Side-chain swaps in a minibinder against a BrnT family toxin

A tryptophan on the N-terminal strand marks this site on the target, a bacterial BrnT family toxin. The 86-residue starting binder pairs its third strand with that strand and rests side chains against a neighbouring target helix. All structures and binding outcomes here are computer predictions, not measurements.

Target: MNFEWNELKDQRNYKKHGIFFAEAATALFDPHAIQIPDHDSDSSEERFIALGYSIKSRLLIVVYTIRTYVGKEEVYRIISARKATKTEQKQYEK

Starting binder: QLKYSFLKILFAGNLLIVIARSKDGNTVAAIIPPLEEKSKLTKEIENGFSSYQTIEEVKEDLEYVKEKYPEAYEKIKENGFLDYLQ

Here is the predicted structure of the unmutated complex.
């Protein structure tokens, strides 16, 4: 899977949430990762929300978009990432 | 052509993670799905996301990937990551 992100957003996300986007990307490889409804009405690009365990064994909420470049595989663009809440953890465990 | 200013190779569990940084302020990464066998060069993802490698360290890791995981090496090549070594 191919990923991309803005470097400054990655640094800000780490400062705010303690999560690097490279770790967040590994959460999409959780075989039990689930999709959560996206309620963002202000986006011009469709957003996806994944709830999954990262390679560091942390349950994360990862917000991303999917971009397609001519003649290339899909690229997952990471927008934000944070640790799951208690309610979200119960949703994963259902 | 955008030229990468940074290339890093991580072996984390059964994932191969290649991270490249471009001049336009974007980071690109390839995460290559489970290797058939766990890598002998497995490295924990603790501080590795913020560290750098020298060009020589990257070349050594790429030679290892080319020998042991040729399909993964082809994915690295297809992504244009080898241009960093120019």
């Amino acid at each position: 899977m191919n990923f991309e992100w803005n470097e400054l957003k990655d640094q800000r996300n780490y400062k705010k949430h303690g999560i690097f986007f490279a770790e967040a990307a590994t959460a999409l490889f959780d075989p039990h990762a689930i999709q959560i409804p996206d309620h963002d009405s202000d986006s011009s690009e469709e957003r996806f929300i994944a709830l999954g365990y990262s390679i560091k064994s942390r349950l994360l909420i990862v917000v991303y978009t999917i971009r397609t470049y001519v003649g290339k595989e899909e690229v997952y663009r990471i927008i934000s990432a944070r640790k799951a809440t208690k309610t979200e953890q119960k949703q994963y465990e259902k | 052509q955008l030229k990468y200013s940074f290339l890093k190779i991580l072996f984390a569990g059964n994932l191969l993670i290649v991270i490249a940084r471009s001049k336009d302020g974007n980071t690109v990464a390839a995460i290559i799905p489970p290797l058939e066998e766990k890598s002998k060069l497995t490295k924990e993802i603790e501080n590795g996301f913020s560290s750098y490698q020298t060009i020589e360290e990257v070349k050594e890791d790429l030679e290892y990937v080319k020998e042991k995981y040729p399909e993964a090496y082809e994915k690295i090549k297809e992504n244009g990551f080898l241009d960093y070594l120019q």

Each round applies swaps to the working design, the best binder so far.

Round 1. A12T+F49N changes a strand 1 alanine touching target I55 and a helix 1 phenylalanine lying against target A22 and E23. The model expects binding to fall sharply. No reliable complex emerges; losing the ring's packing or crowding I55 could be responsible.

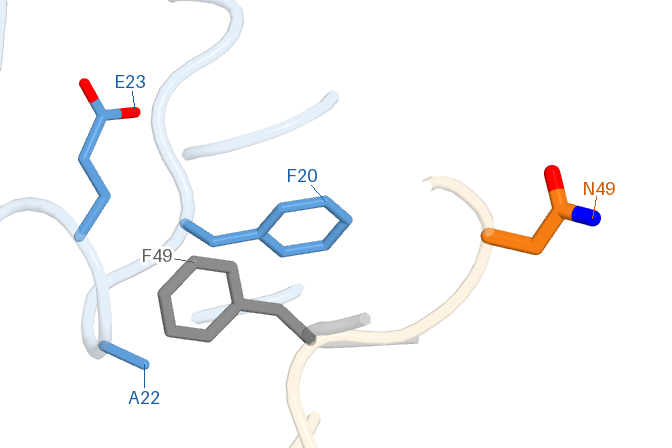
F49N is overlaid on the earlier pose, with the old side chain gray, the new one orange, and target F20, A22 and E23 blue. These views use one predicted model apiece and draw its polar contacts as dashes; the text goes by what most predictions agree on, which may be fewer bonds.

Round 2. I55K+V65I alters two residues in the binder's helix 2, neither in steady contact with the target. The predicted verdict is beneficial, and both swaps enter the working design. The new side chains also stay off the target, so contacts do not explain the gain.

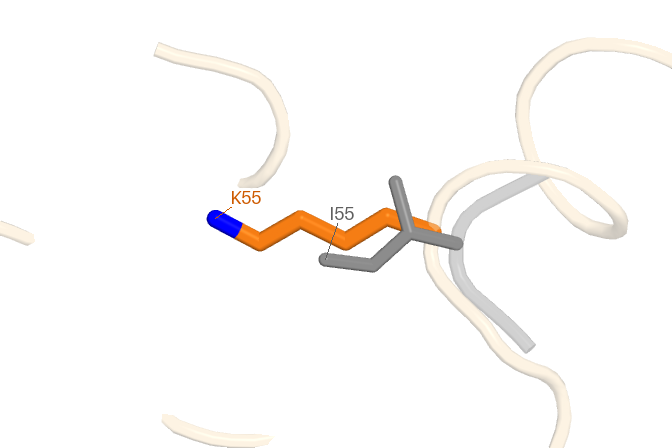
Binder swap I55K is shown, with no target residue near enough to draw.

Round 3. A12Y+G25Y replaces the alanine beside target I55 and a loop glycine whose backbone hydrogen-bonds to target E7. Predicted affinity drops far below that of the working design. The model cannot place the binder with confidence, perhaps because one or both sites lack room for tyrosine.

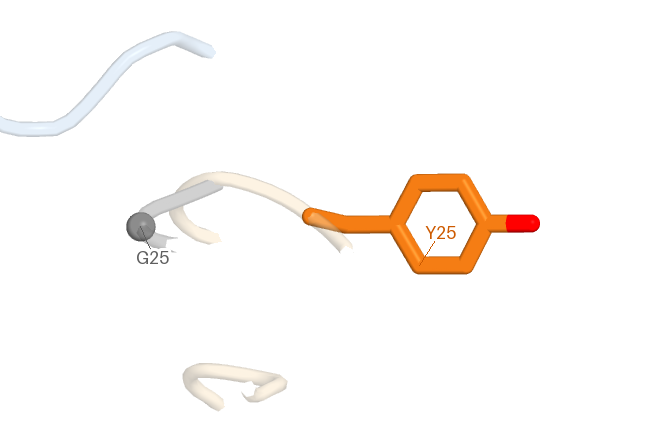
G25Y is overlaid on the earlier pose, with no target residue in drawing range.

Round 4. P33E+S39P removes a strand 3 proline resting on target F29 and puts proline in a loop with no steady target contact. The model expects binding to rise substantially, and both swaps are kept. Binder E33 hydrogen-bonds to the backbone of target M1, and the strand pairing slides by one residue: binder N26, V28, A30 and I32 now pair with target E7, W5, F3 and M1. Proline lacks an amide hydrogen and restricts the backbone, so its removal may permit the new register, though the two swaps are not tested separately.

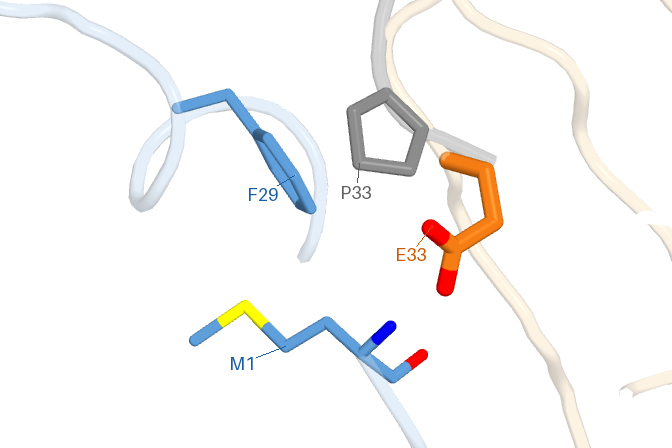
P33E is shown with target M1 and F29.

Round 5. I19F+V28M enlarges a strand 2 residue that grazes target A22 and the strand 3 valine nestled against target W5 and E7. The computed verdict is strongly detrimental. No dependable pose results, possibly because the added bulk disturbs the paired strands.

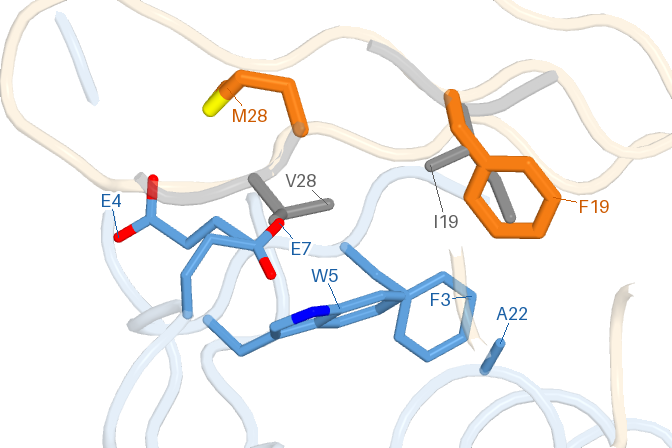
V28M and I19F appear with target F3, E4, W5, E7 and A22.

Round 6. R21Q+A29V+I31V+I32K changes the strand 2 arginine salt-bridged to target E7, two residues that brush the target strand, and the isoleucine packed against target F3, A25 and F29. Modelled affinity falls steeply. The binding mode is unresolved; a lost salt bridge and a lysine facing a hydrophobic patch are both plausible causes.

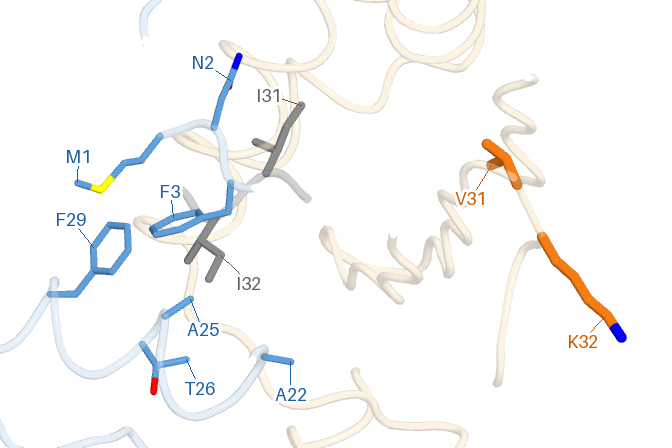
I32K and I31V are overlaid on the earlier pose near target M1, F3, A25 and F29.

Round 7. E33P+P34I replaces the strand 3 glutamate bonded to target M1 and the adjacent proline touching target F29. The model expects binding to fall. Binder P33 takes over the F29 contact, I34 makes no steady contact, and T27 again pairs with target W5. This return to the starting register supports the idea that proline at 33 favors the earlier alignment.

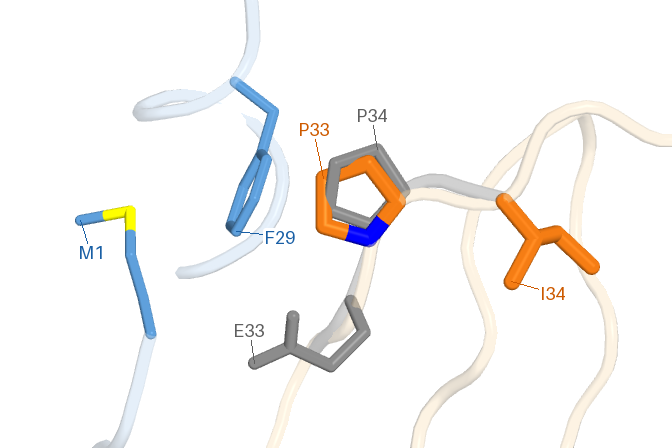
E33P and P34I are shown with target M1 and F29.

Round 8. A12V+L15I+A30D+F49E changes four binder packing residues: A12 on target I55, strand 2's L15 on target T26 and F29, A30 on target W5, and F49 on target F20 and E23. The predicted verdict is heavily detrimental. No convincing complex forms. Carboxylates beside a tryptophan ring and an acidic residue may be costly, but no swap can be singled out.

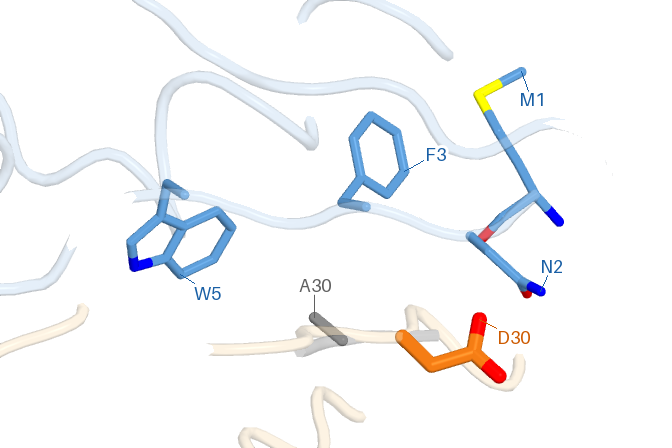
A30D appears with target M1, N2, F3 and W5.

Round 9. L15H+V28I+I31M+I32M alters the leucine on target T26 and F29, plus strand 3 residues that respectively touch target W5, graze M1 and N2, and cover F3, A25 and F29. Predicted affinity falls markedly. Strand pairing survives, and binder M32 and N47 gain contacts with target T26 and F20, respectively. However, binder H15 loses target T26, E33 its bond to target M1, and P34 its contact with target F29. Polar histidine and flexible methionine may fit this patch less snugly.

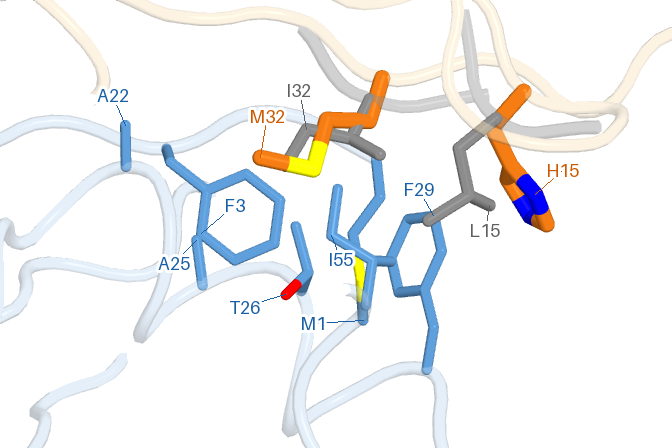
I32M and L15H are shown near target F3, A25, T26, F29 and I55.

Round 10. R21V+E33D removes the arginine paired with target E7 and shortens the glutamate reaching target M1. The model expects a large loss of binding. It finds no trustworthy pose. Valine cannot form the salt bridge, and aspartate may fall short of the target backbone.

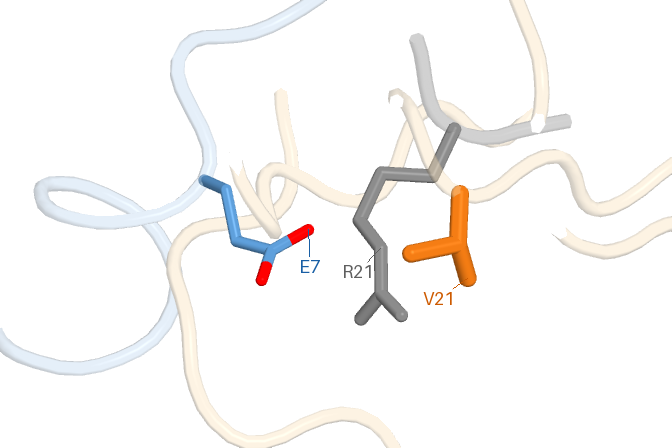
R21V is overlaid on the earlier pose beside target E7.

Round 11. L15Y+G25R+T27M+A30D changes the leucine on target T26 and F29, two residues skimming target E7 and W5, and the alanine paired with target F3. The computed verdict is severely detrimental. Binder Y15 touches target F29 and I55 but loses T26, while the strand slips back, pairing binder M27 and A29 with target W5 and F3. The slip may keep the new aspartate off the tryptophan.

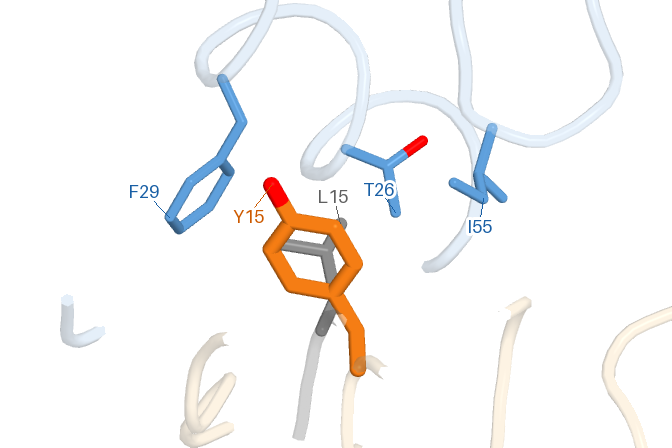
L15Y appears with target T26, F29 and I55.

Round 12. T27I+I32L replaces a strand 3 threonine that just reaches target W5 and the isoleucine on target F3, A25 and F29. Expected affinity drops sharply. No reliable pose remains. Isoleucine's β-branched shape may suit both strand and patch better than leucine's, although T27I could also be responsible.

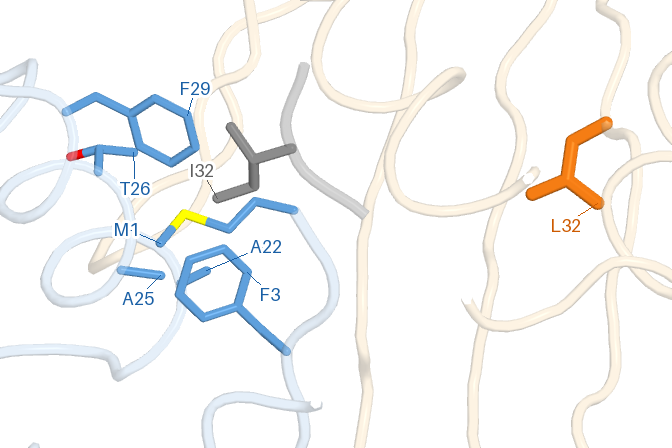
I32L is overlaid on the earlier pose near target M1, F3, A25 and F29.

Round 13. V28P+I31L+E33I+N79K changes the valine paired with target W5, the isoleucine grazing target M1 and N2, the glutamate bonded to M1, and a helix 3 asparagine bonded to N2. The model expects binding to fall greatly. Binder P28 and K79 keep their partners, but I33 loses the M1 bond and R21 no longer packs against target E7. Those losses may contribute, as may proline's inability to donate a backbone hydrogen bond.

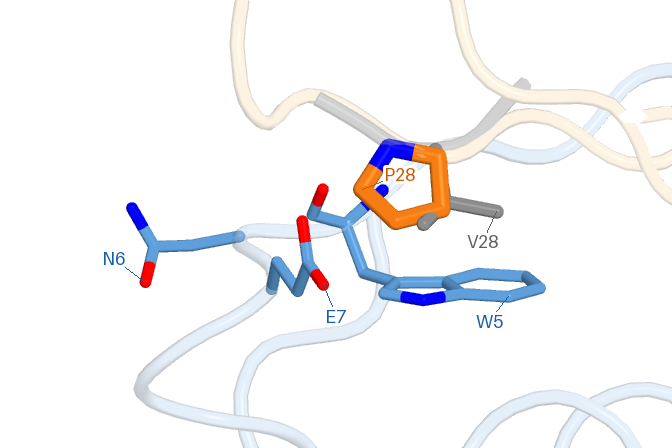
V28P is shown with target W5, N6 and E7.

Round 14. F6R+E44G+I45S+N79A alters one strand 1 and two loop residues without steady target contacts, plus the asparagine bonded to target N2. The predicted verdict is beneficial, and all four join the working design. None of the new residues steadily touches the target. The N2 bond appears dispensable, but the contacts leave the improvement unexplained.

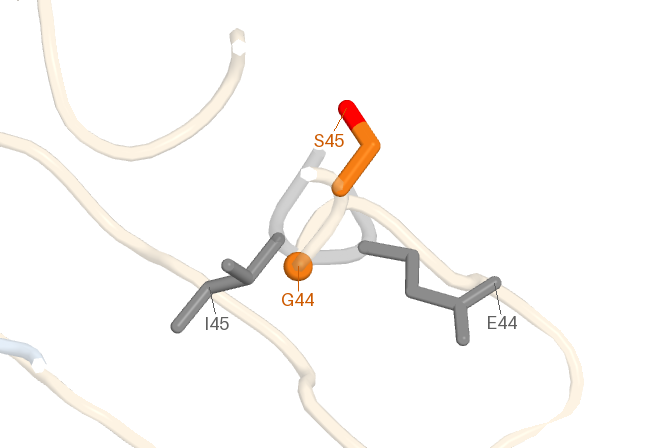
I45S and E44G are shown, with no target residue close enough to include.

Round 15. I31K+E33G replaces the strand 3 isoleucine brushing target M1 and N2 and the glutamate bonded to M1. Computed affinity falls far below the working design's. The binder's placement becomes uncertain. Glycine removes the hydrogen-bonding side chain and may loosen the strand, while lysine may support it less well than isoleucine.

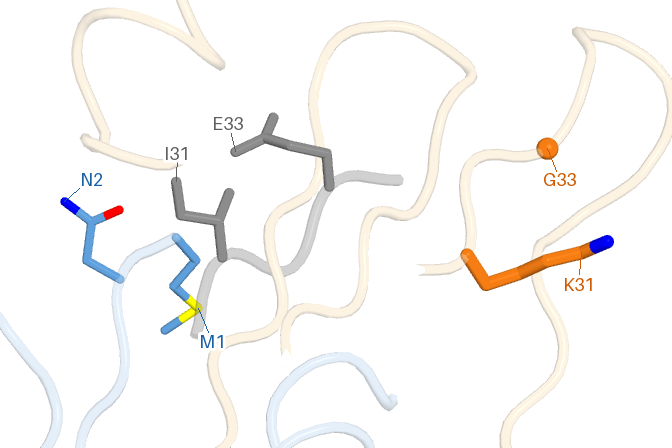
I31K and E33G are overlaid on the earlier pose beside target M1 and N2.

Round 16. A12S+A30V+I32V+F49G changes the residues resting, respectively, on target I55, on W5, on F3, A25 and F29, and on F20, A22, E23 and K56. The model expects binding to plunge. It offers no credible complex. Trimming binder positions 32 and 49 probably sacrifices packing, and valine at 30 may crowd the tryptophan.

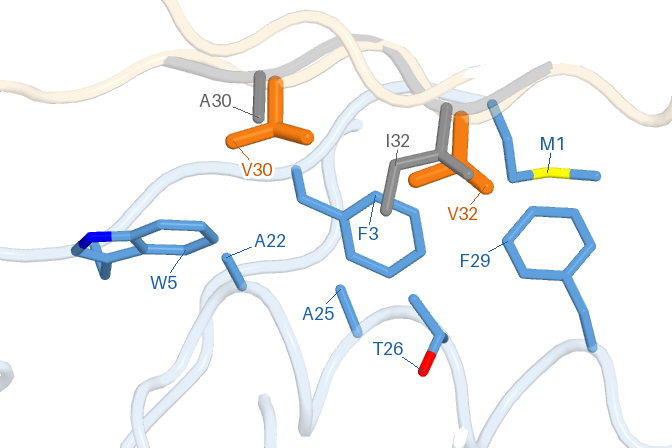
I32V and A30V appear near target F3, W5, A25 and F29.

Round 17. G25A+E33S+F49M+S50E changes the loop glycine grazing target E7, the glutamate bonded to target M1, and two helix 1 residues touching target F20. The predicted verdict is detrimental. Binder A25 and S33 make no steady contacts, while E50 stays on F20. Binder M49 keeps target A22 and E23 and gains I55, but loses F20 and K56. The missing ring and M1 bond may account for the decline.

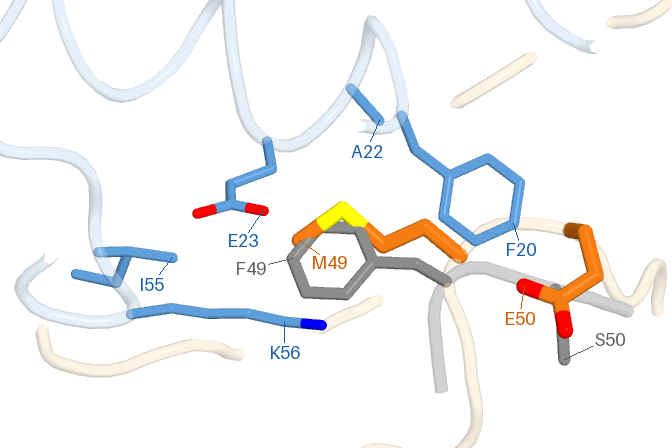
F49M and S50E are shown with target F20, A22, E23, I55 and K56.

The best design comes from round 14 and is predicted to bind far better than the start. It carries F6R+P33E+S39P+E44G+I45S+I55K+V65I+N79A.

Final binder: QLKYSRLKILFAGNLLIVIARSKDGNTVAAIIEPLEEKPKLTKGSENGFSSYQTKEEVKEDLEYIKEKYPEAYEKIKEAGFLDYLQ

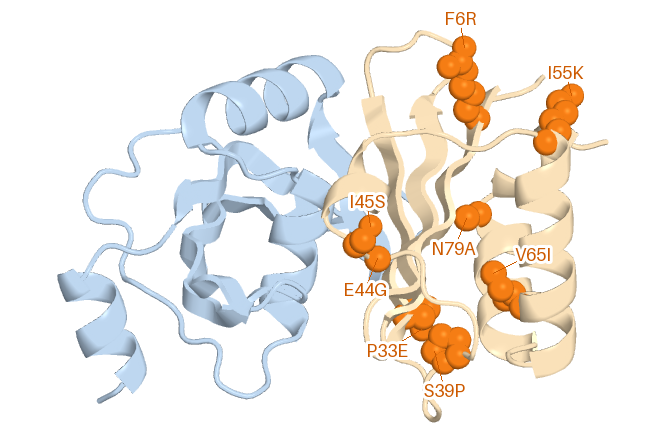
The final complex shows the target in pale blue and the binder in pale orange, with side chains that differ from the start as orange spheres.

The predictions favor a binder that pairs with the target's N-terminal strand, aligning binder positions 26, 28, 30 and 32 with target E7, W5, F3 and M1. They favor valine at 28 and a small alanine at 30 against the tryptophan, isoleucine at 32 against target F3, A25 and F29, and glutamate at 33 reaching the M1 backbone. Around this strand, binder R21 supplies a positive charge for target E7, nonpolar L15 and P34 cover target F29, small A12 meets target I55, and aromatic F49 spans target F20, A22, E23 and K56.

The predictions disfavor variants with proline at binder position 28 or 33, charge at 30 or 32, larger residues at 12, polar rings at 15, or loss of R21, E33 or F49. Because every round combines swaps, these preferences for individual positions remain inferences.